The target is a PaaI family thioesterase from Actinomycetes.

Target sequence: MSGFIDHIGIDGSGEHQTLRTDERHRNASGGVQGGVIATLMDTAMGRAVSEGLDEGRVAMTLQLSISYLNRAEVGDVLTGIGRVRKRSKEITFVDADVVNQDGVEVAHGTATFTSTQPR

Starting nanobody, numbered sequentially along the chain: QVQLQESGGGLVQAGGSLRLSCAASGRTISNYSVAWFRQTPGKEREFVAAITARLGFPLYADSVKGRLTISRGNAKNTVSLQMNVLKPDDTAVYYCAAYGPGYPGGASYWGQGTQVTVSS

Predicted structure:
């Protein structure tokens, strides 16, 4: 588990990446910080990409585009769900949703990923 | 605006199956995240399952995993909940809800509910 993902509190042990939001995630307006939602989405996308990679390769984000559709409130349990749309030789295209505990779609995103060998 | 109507409820013996349907009019249901909730008298509504708007990913409450399947039918503009191996504890009024985008929060649209009764 990376230090940043652990620090944010994202739980990747289950079927999906999840985050129980708390005061650490609060933005200035009282809701959940958009960057926290972006981190959850990126992590879920990376997991989806990684499931299709050759042994020894890791997923790397190239571009991420997010539409924030509904406000997330502190205390919400958020789930990140990524789906590979297409793999090409160098680039993998990914879609994702972030939903709250009631099934409300908080954000939708698209991304491009590549892969690399870790050092 | 979207208008929702549930159907498919009824009386069934434990171990049996029912298929609930949430029919939408006024808007295309696949543009919404859609959730099923259930409520017994005197208790708060309980989340059961949801399907996401764009990816169509299903989500389930732990209490129903493995027994229920949510799916979307574009031709009929419906979201369905297949309920297998029903237990008396599944007895409730089942509601569908559709969530549209909005800031600070999107509108939610609710059906009127359909009764499911599971006898032992």
């Amino acid at each position: 588990m990376s230090g940043f993902i652990d620090h944010i509190g994202i739980d990747g042990s289950g079927e999906h990446q999840t985050l129980r939001t708390d005061e650490r995630h609060r933005n200035a307006s009282g809701g959940v910080q958009g960057g926290v939602i972006a981190t959850l989405m990126d992590t879920a996308m990376g997991r989806a990409v990684s499931e299709g990679l050759d042994e020894g390769r890791v997923a790397m984000t190239l571009q991420l585009s997010i539409s924030y559709l509904n406000r997330a409130e502190v205390g919400d349990v958020l789930t990140g769900i990524g789906r590979v749309r297409k793999r090409s030789k160098e680039i993998t295209f990914v879609d994702a949703d972030v939903v709250n505990q009631d099934g409300v779609e908080v954000a939708h995103g698209t991304a491009t990923f590549t892969s690399t060998q870790p050092r | 605006q979207v208008q929702l109507q549930e159907s498919g409820g009824g009386l069934v013996q434990a171990g049996g199956s029912l298929r609930l349907s949430c029919a939408a009019s006024g808007r295309t249901i696949s543009n919404y995240s859609v959730a099923w909730f259930r409520q017994t008298p005197g208790k708060e509504r309980e989340f059961v399952a949801a399907i996401t708007a764009r990816l169509g990913f299903p989500l389930y409450a732990d209490s129903v995993k493995g027994r229920l399947t949510i799916s979307r039918g574009n031709a009929k503009n419906t979201v369905s909940l297949q309920m297998n191996v029903l237990k008396p504890d599944d007895t409730a009024v089942y509601y569908c809800a559709a969530y549209g985008p909005g800031y600070p929060g999107g509108a939610s649209y609710w059906g009127q509910g359909t009764q499911v009764t599971v006898s032992s």

The structures and outcomes described here are model predictions, and none has been tested in an experiment.

## Trial 1: R54K/G100L

With R54K/G100L, predicted association is strongly disfavored relative to the template, meaning the best design so far, here the starting nanobody. The binder's Arg54 in CDR2 grazes target Leu69 and Glu105, and its Gly100 in CDR3 grazes target Asn70. The variant cannot be placed reliably. Lysine keeps the charge, while leucine adds bulk that may crowd CDR3, but the two effects cannot be separated. Neither change is kept.

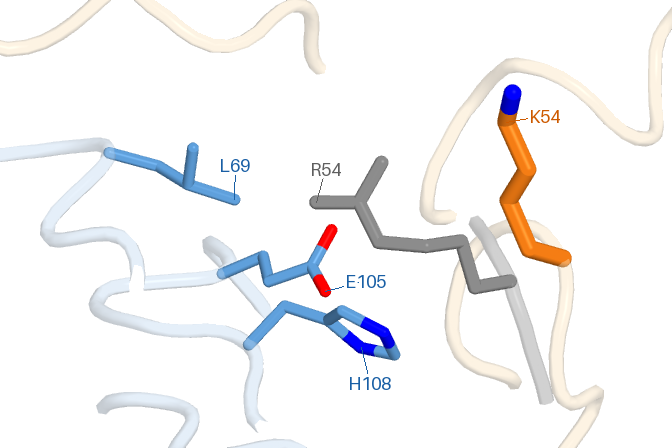
R54K near target Leu69, Glu105 and His108, with the old side chain in gray, the new one in orange and target residues in blue. In every panel, a dashed line is a polar contact in that particular model; the text counts only contacts that most of the models share.

## Trial 2: G106P

For G106P, predicted binding deteriorates relative to the template. The backbone of the binder's Gly106, in CDR3, hydrogen-bonds to target Asn70, and with proline the binding mode becomes uncertain. Proline removes the amide hydrogen and restricts the backbone, and either could disturb that bond. Glycine stays.

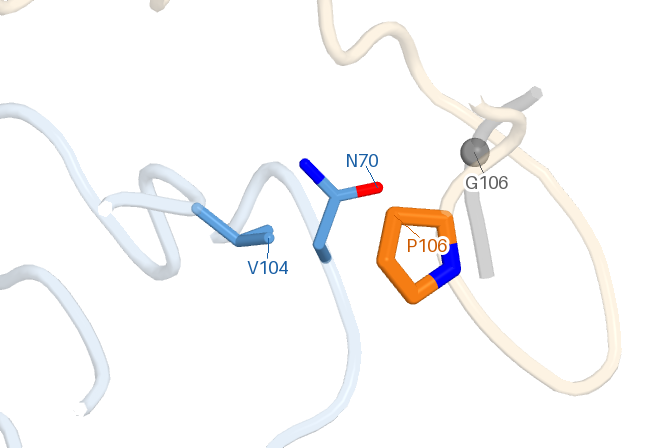
G106P beside target Asn70 and Val104.

## Trial 3: G106S

The G106S mutant looks like a large step backward in the prediction. Serine retains the amide hydrogen, yet the model finds no dependable complex. The bond to target Asn70 probably relies on a backbone shape or close approach that glycine allows, and the template is unchanged.

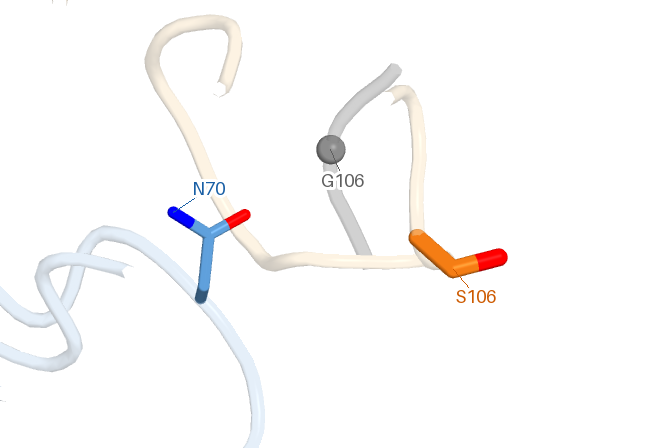
G106S laid onto the earlier design's pose, beside target Asn70.

## Trial 4: A35V

For the binder carrying A35V, computed association is strongly disfavored. The binder's Ala35, at the end of CDR1, lightly contacts target Asp102, which also rests against framework Phe37 and Phe47. Valine leaves the placement unresolved, perhaps because its extra methyl groups crowd the space that receives Asp102. Alanine stays.

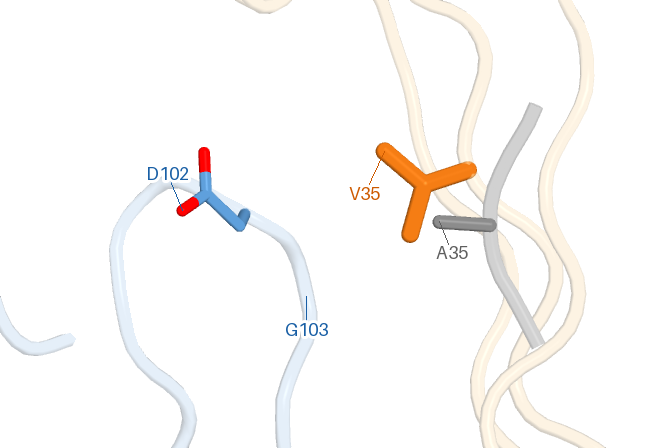
A35V near target Asp102 and Gly103.

## Trial 5: G102S

With G102S, predicted binding deteriorates sharply. The binder's Gly102, in CDR3, hydrogen-bonds through its backbone to the backbone of target Leu69 and to Asn70. No reliable arrangement emerges with serine, suggesting that even a small side chain upsets the close pairing of these loops. The change is dropped.

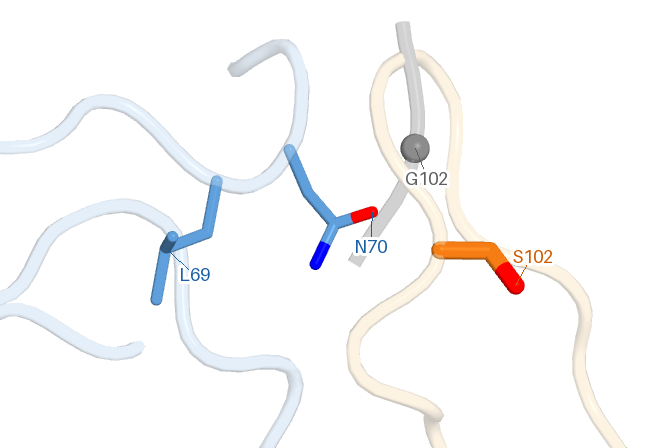
G102S laid onto the earlier design's pose, beside target Leu69 and Asn70.

## Trial 6: L55D

The L55D mutant is modelled as a major setback. The binder's Leu55, in CDR2, lies across target strand residues Arg83, Asp95, Ala96 and Asp97, and its backbone hydrogen-bonds to Arg83. With aspartate, the complex is poorly defined. Although Arg83 is positive, the change likely trades useful nonpolar contact for repulsion from the target's aspartates. Leucine stays.

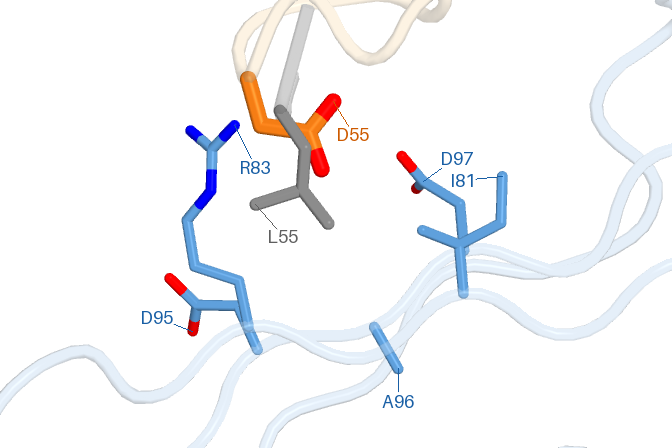
L55D laid onto the earlier design's pose, among target Ile81, Arg83, Asp95, Ala96 and Asp97.

## Trial 7: P58T

With P58T, predicted association is favored over the template. The binder's Pro58, in CDR2, has no consistent target contact, and threonine only brushes target His16. That hardly explains the gain, which may instead come from freeing the backbone between the binder's Phe57 and Leu59. P58T enters the template.

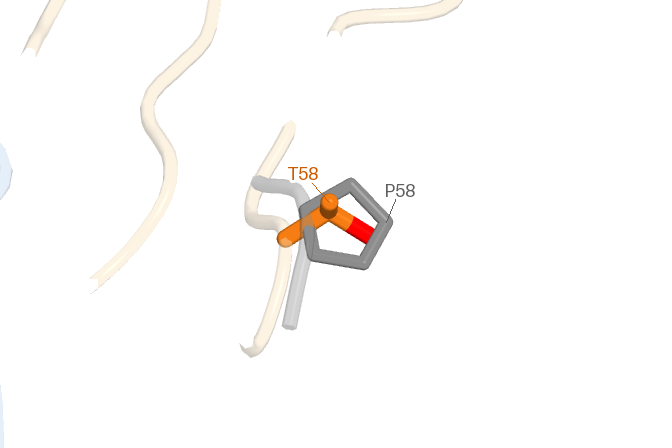
P58T, with no target residue close enough to be drawn.

## Trial 8: P104K

For P104K, computed binding falls far below that of the new template. The binder's Pro104, in CDR3, rests against target Arg71, whereas the lysine variant has no trustworthy placement. Losing the ring may loosen the loop, and a positive charge beside arginine could add to the cost. Proline stays.

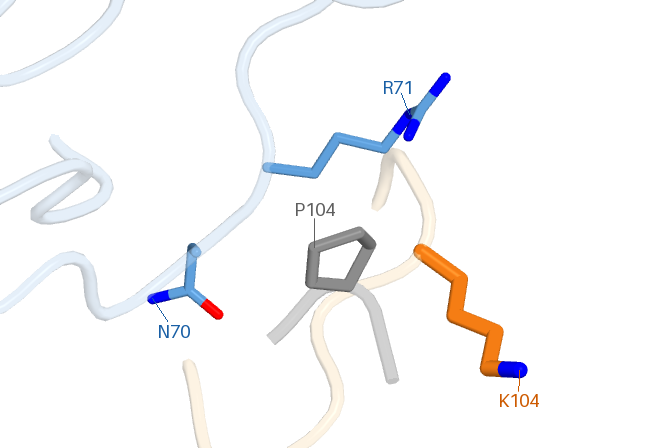
P104K beside target Asn70 and Arg71.

## Trial 9: F57V

The F57V mutant looks much worse in the prediction. The binder's Phe57, in CDR2, covers target Ile81, Gly82, Arg83, Ala96 and Asp97. With valine, the model cannot settle on a complex. Valine may give up that coverage without compensation, or its branching may suit the loop poorly. It is not adopted.

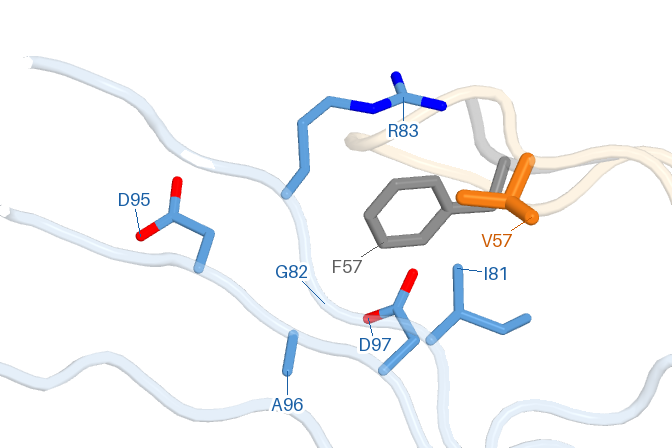
F57V near target Ile81, Gly82, Arg83, Asp95, Ala96 and Asp97.

## Trial 10: T58V

For the binder carrying T58V, predicted association is on par with the template. Valine brushes target His16, as threonine does, and also grazes Ile81. The side chains are similar in shape, so the hydroxyl appears dispensable. The template keeps threonine.

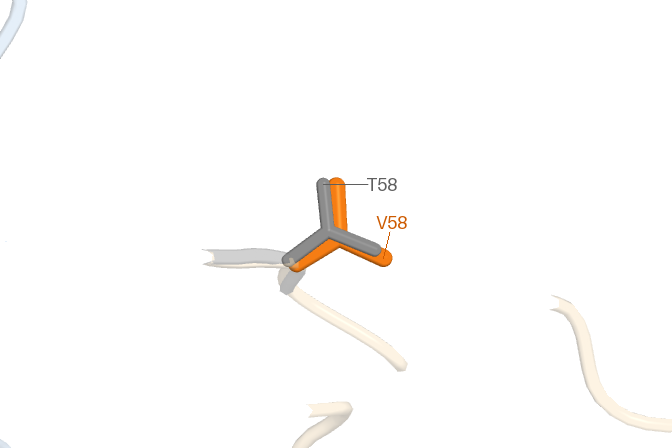
T58V, with no target residue close enough to be drawn.

## Trial 11: L59Q

With L59Q, predicted binding deteriorates markedly. The binder's Leu59, in CDR2, sits against target Thr79 and Val99, and glutamine leaves the docking uncertain. A polar amide is probably a poor partner for this largely nonpolar patch of strand. Leucine stays.

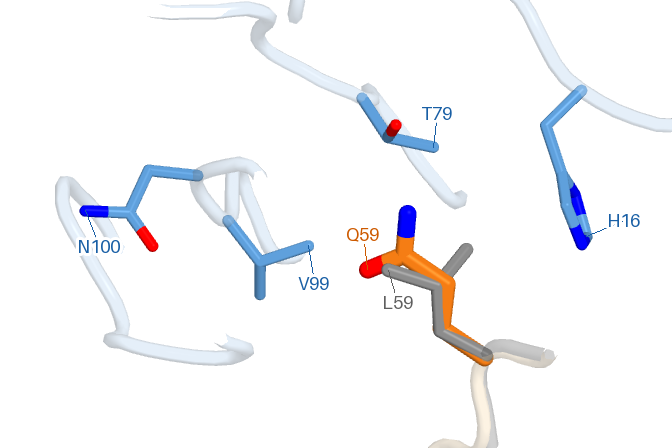
L59Q laid onto the earlier design's pose, near target His16, Thr79, Val99 and Asn100.

## Trial 12: P104G

The P104G mutant is modelled as a step backward. The complex still takes shape, but proline's contact with target Arg71 gives way to glancing contacts with Leu69 and Asn70. The ring likely supplies both contact surface and loop stiffness, and it is retained.

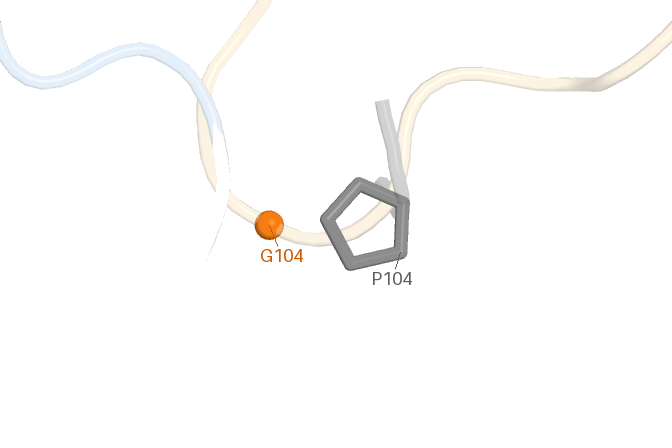
P104G with the old binder laid onto the new pose and no target residue close enough to be drawn.

## Trial 13: F57A/P104V

With F57A/P104V, computed association is strongly disfavored. The binder loses both the phenyl ring over the target strands around Ile81 and the proline against target Arg71, and cannot be positioned with confidence. Earlier results at position 104 make P104V a plausible cause, but this pair does not isolate it. The template stands.

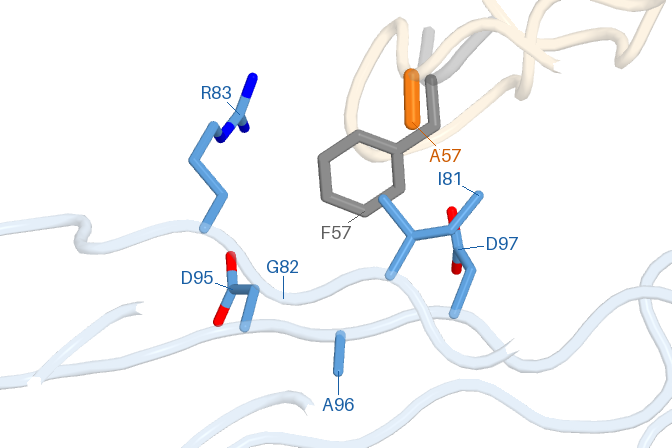
The F57A change near target Ile81, Gly82, Arg83, Asp95, Ala96 and Asp97.

## Trial 14: P104S

For P104S, predicted binding deteriorates steeply. Proline's fit against target Arg71 is replaced by an unresolved interface. Long, small and absent side chains have all fared worse here, which points to the proline ring itself more than to size or charge. Proline stays.

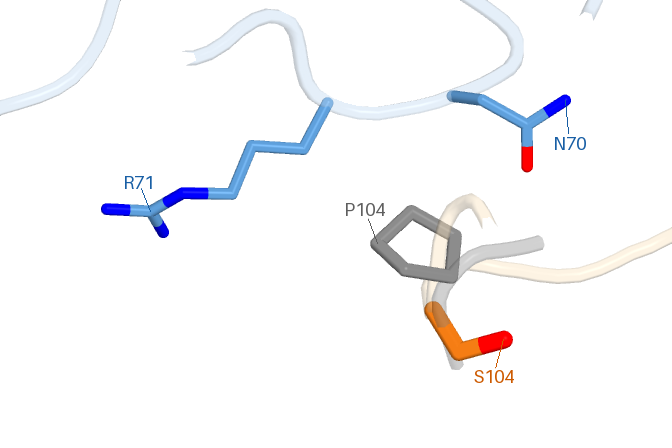
P104S beside target Asn70 and Arg71.

## Trial 15: G56L/F57Y

The G56L/F57Y mutant looks like a large loss in the model. The binder's Gly56 has no lasting target contact, while Phe57 covers the strands around target Ile81. The variant yields no credible complex. Leucine could distort the CDR2 turn, or tyrosine's hydroxyl could fit poorly, and the pair cannot distinguish these. Both are dropped.

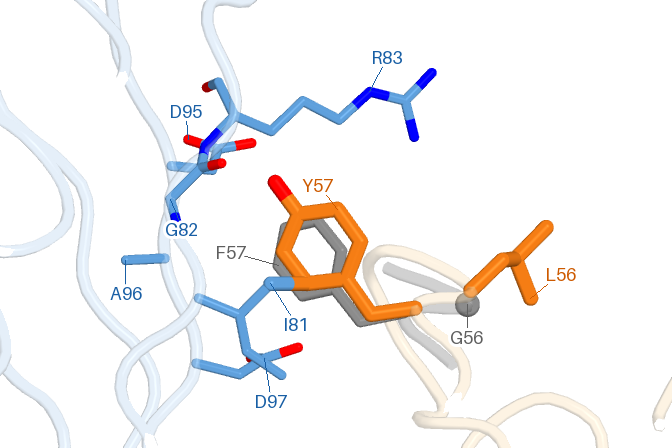
F57Y and G56L near target Ile81, Gly82, Arg83, Asp95, Ala96 and Asp97.

## Trial 16: Y99H

For the binder carrying Y99H, predicted association is favored over the template. Tyrosine at this CDR3 position leans on target Val104. Histidine keeps that contact and adds a hydrogen bond to the backbone of target Asp102, while the backbone of the binder's Gly100 gains one to target Asn70. The smaller ring seems to put a polar nitrogen within reach and let CDR3 settle closer. Y99H is carried forward.

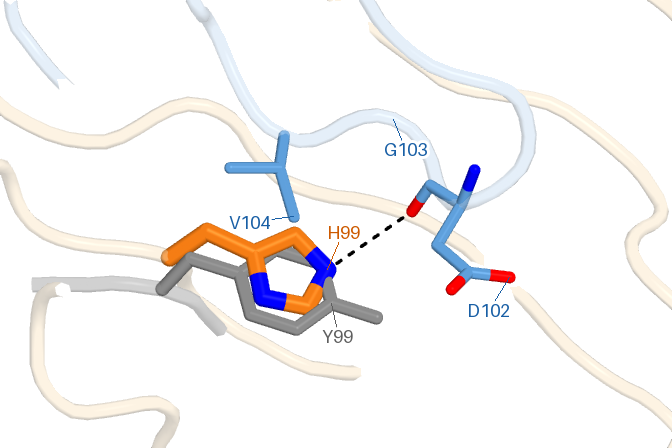
Y99H beside target Asp102, Gly103 and Val104.

## Trial 17: R54S/F57A

With R54S/F57A, predicted binding improves on the template. The binder's Arg54 makes no persistent target contact at this stage, whereas Ser54 hydrogen-bonds to target Glu105 through both backbone and side chain and meets His108. Of the phenyl ring's contacts, Ala57 keeps only target Ile81.

Nearby, the binder's Leu55 gains a backbone hydrogen bond to target Asp97, while its Leu59 loses contact with target Ile81 and Val99. The smaller side chains seem to let CDR2 reseat, exchanging nonpolar coverage for hydrogen bonds. Neither change can be credited alone, and both are kept.

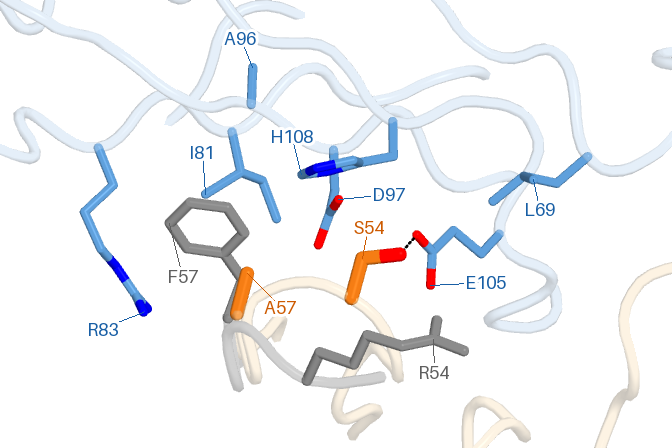
F57A and R54S near target Leu69, Ile81, Arg83, Ala96, Asp97, Glu105 and His108.

## The resulting design

The best design carries R54S/F57A/P58T/Y99H. It is predicted to bind far better than the starting nanobody, with a confidently modelled interface.

Final sequence: QVQLQESGGGLVQAGGSLRLSCAASGRTISNYSVAWFRQTPGKEREFVAAITASLGATLYADSVKGRLTISRGNAKNTVSLQMNVLKPDDTAVYYCAAHGPGYPGGASYWGQGTQVTVSS

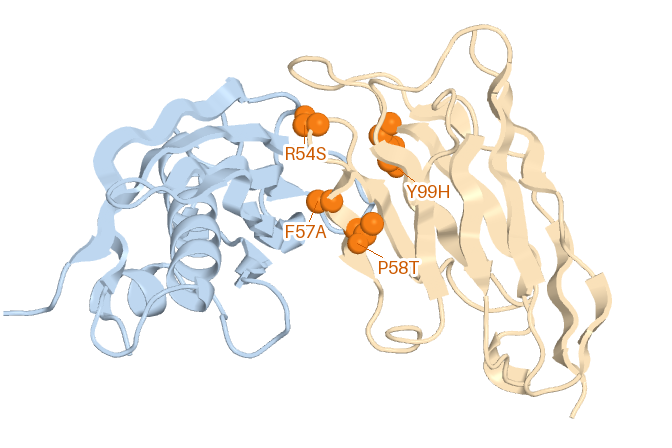
The whole final complex, with the target in pale blue, the binder in pale orange and side chains that differ from the start as orange spheres.

## What this target wants

Against the target loop from Leu69 to Arg71, the predictions favor a closely fitting CDR3 that bonds through its backbone. Keep the binder's Gly102, Gly106 and Pro104, since every replacement tried fares worse. Its Gly100 and Tyr103 also contact this loop.

At the target loop from Asp102 to Glu105, they favor compact hydrogen-bonding side chains: the binder's Ser33, His99 and Ser54, the last tested only with Ala57. Leave room for target Asp102 by keeping Ala35 small beside Phe37 and Phe47.

On the target strands, they favor the binder's nonpolar Leu55 and Leu59, with Thr52 bonding to target Asp97. Avoid aspartate at 55 and glutamine at 59. Threonine or valine is preferred to proline at 58. Position 57 appears to depend on context: valine in place of phenylalanine fares badly, yet alanine serves alongside Ser54. The binder's Lys65 also forms a modelled salt bridge with target Glu15, though no trial tests its value.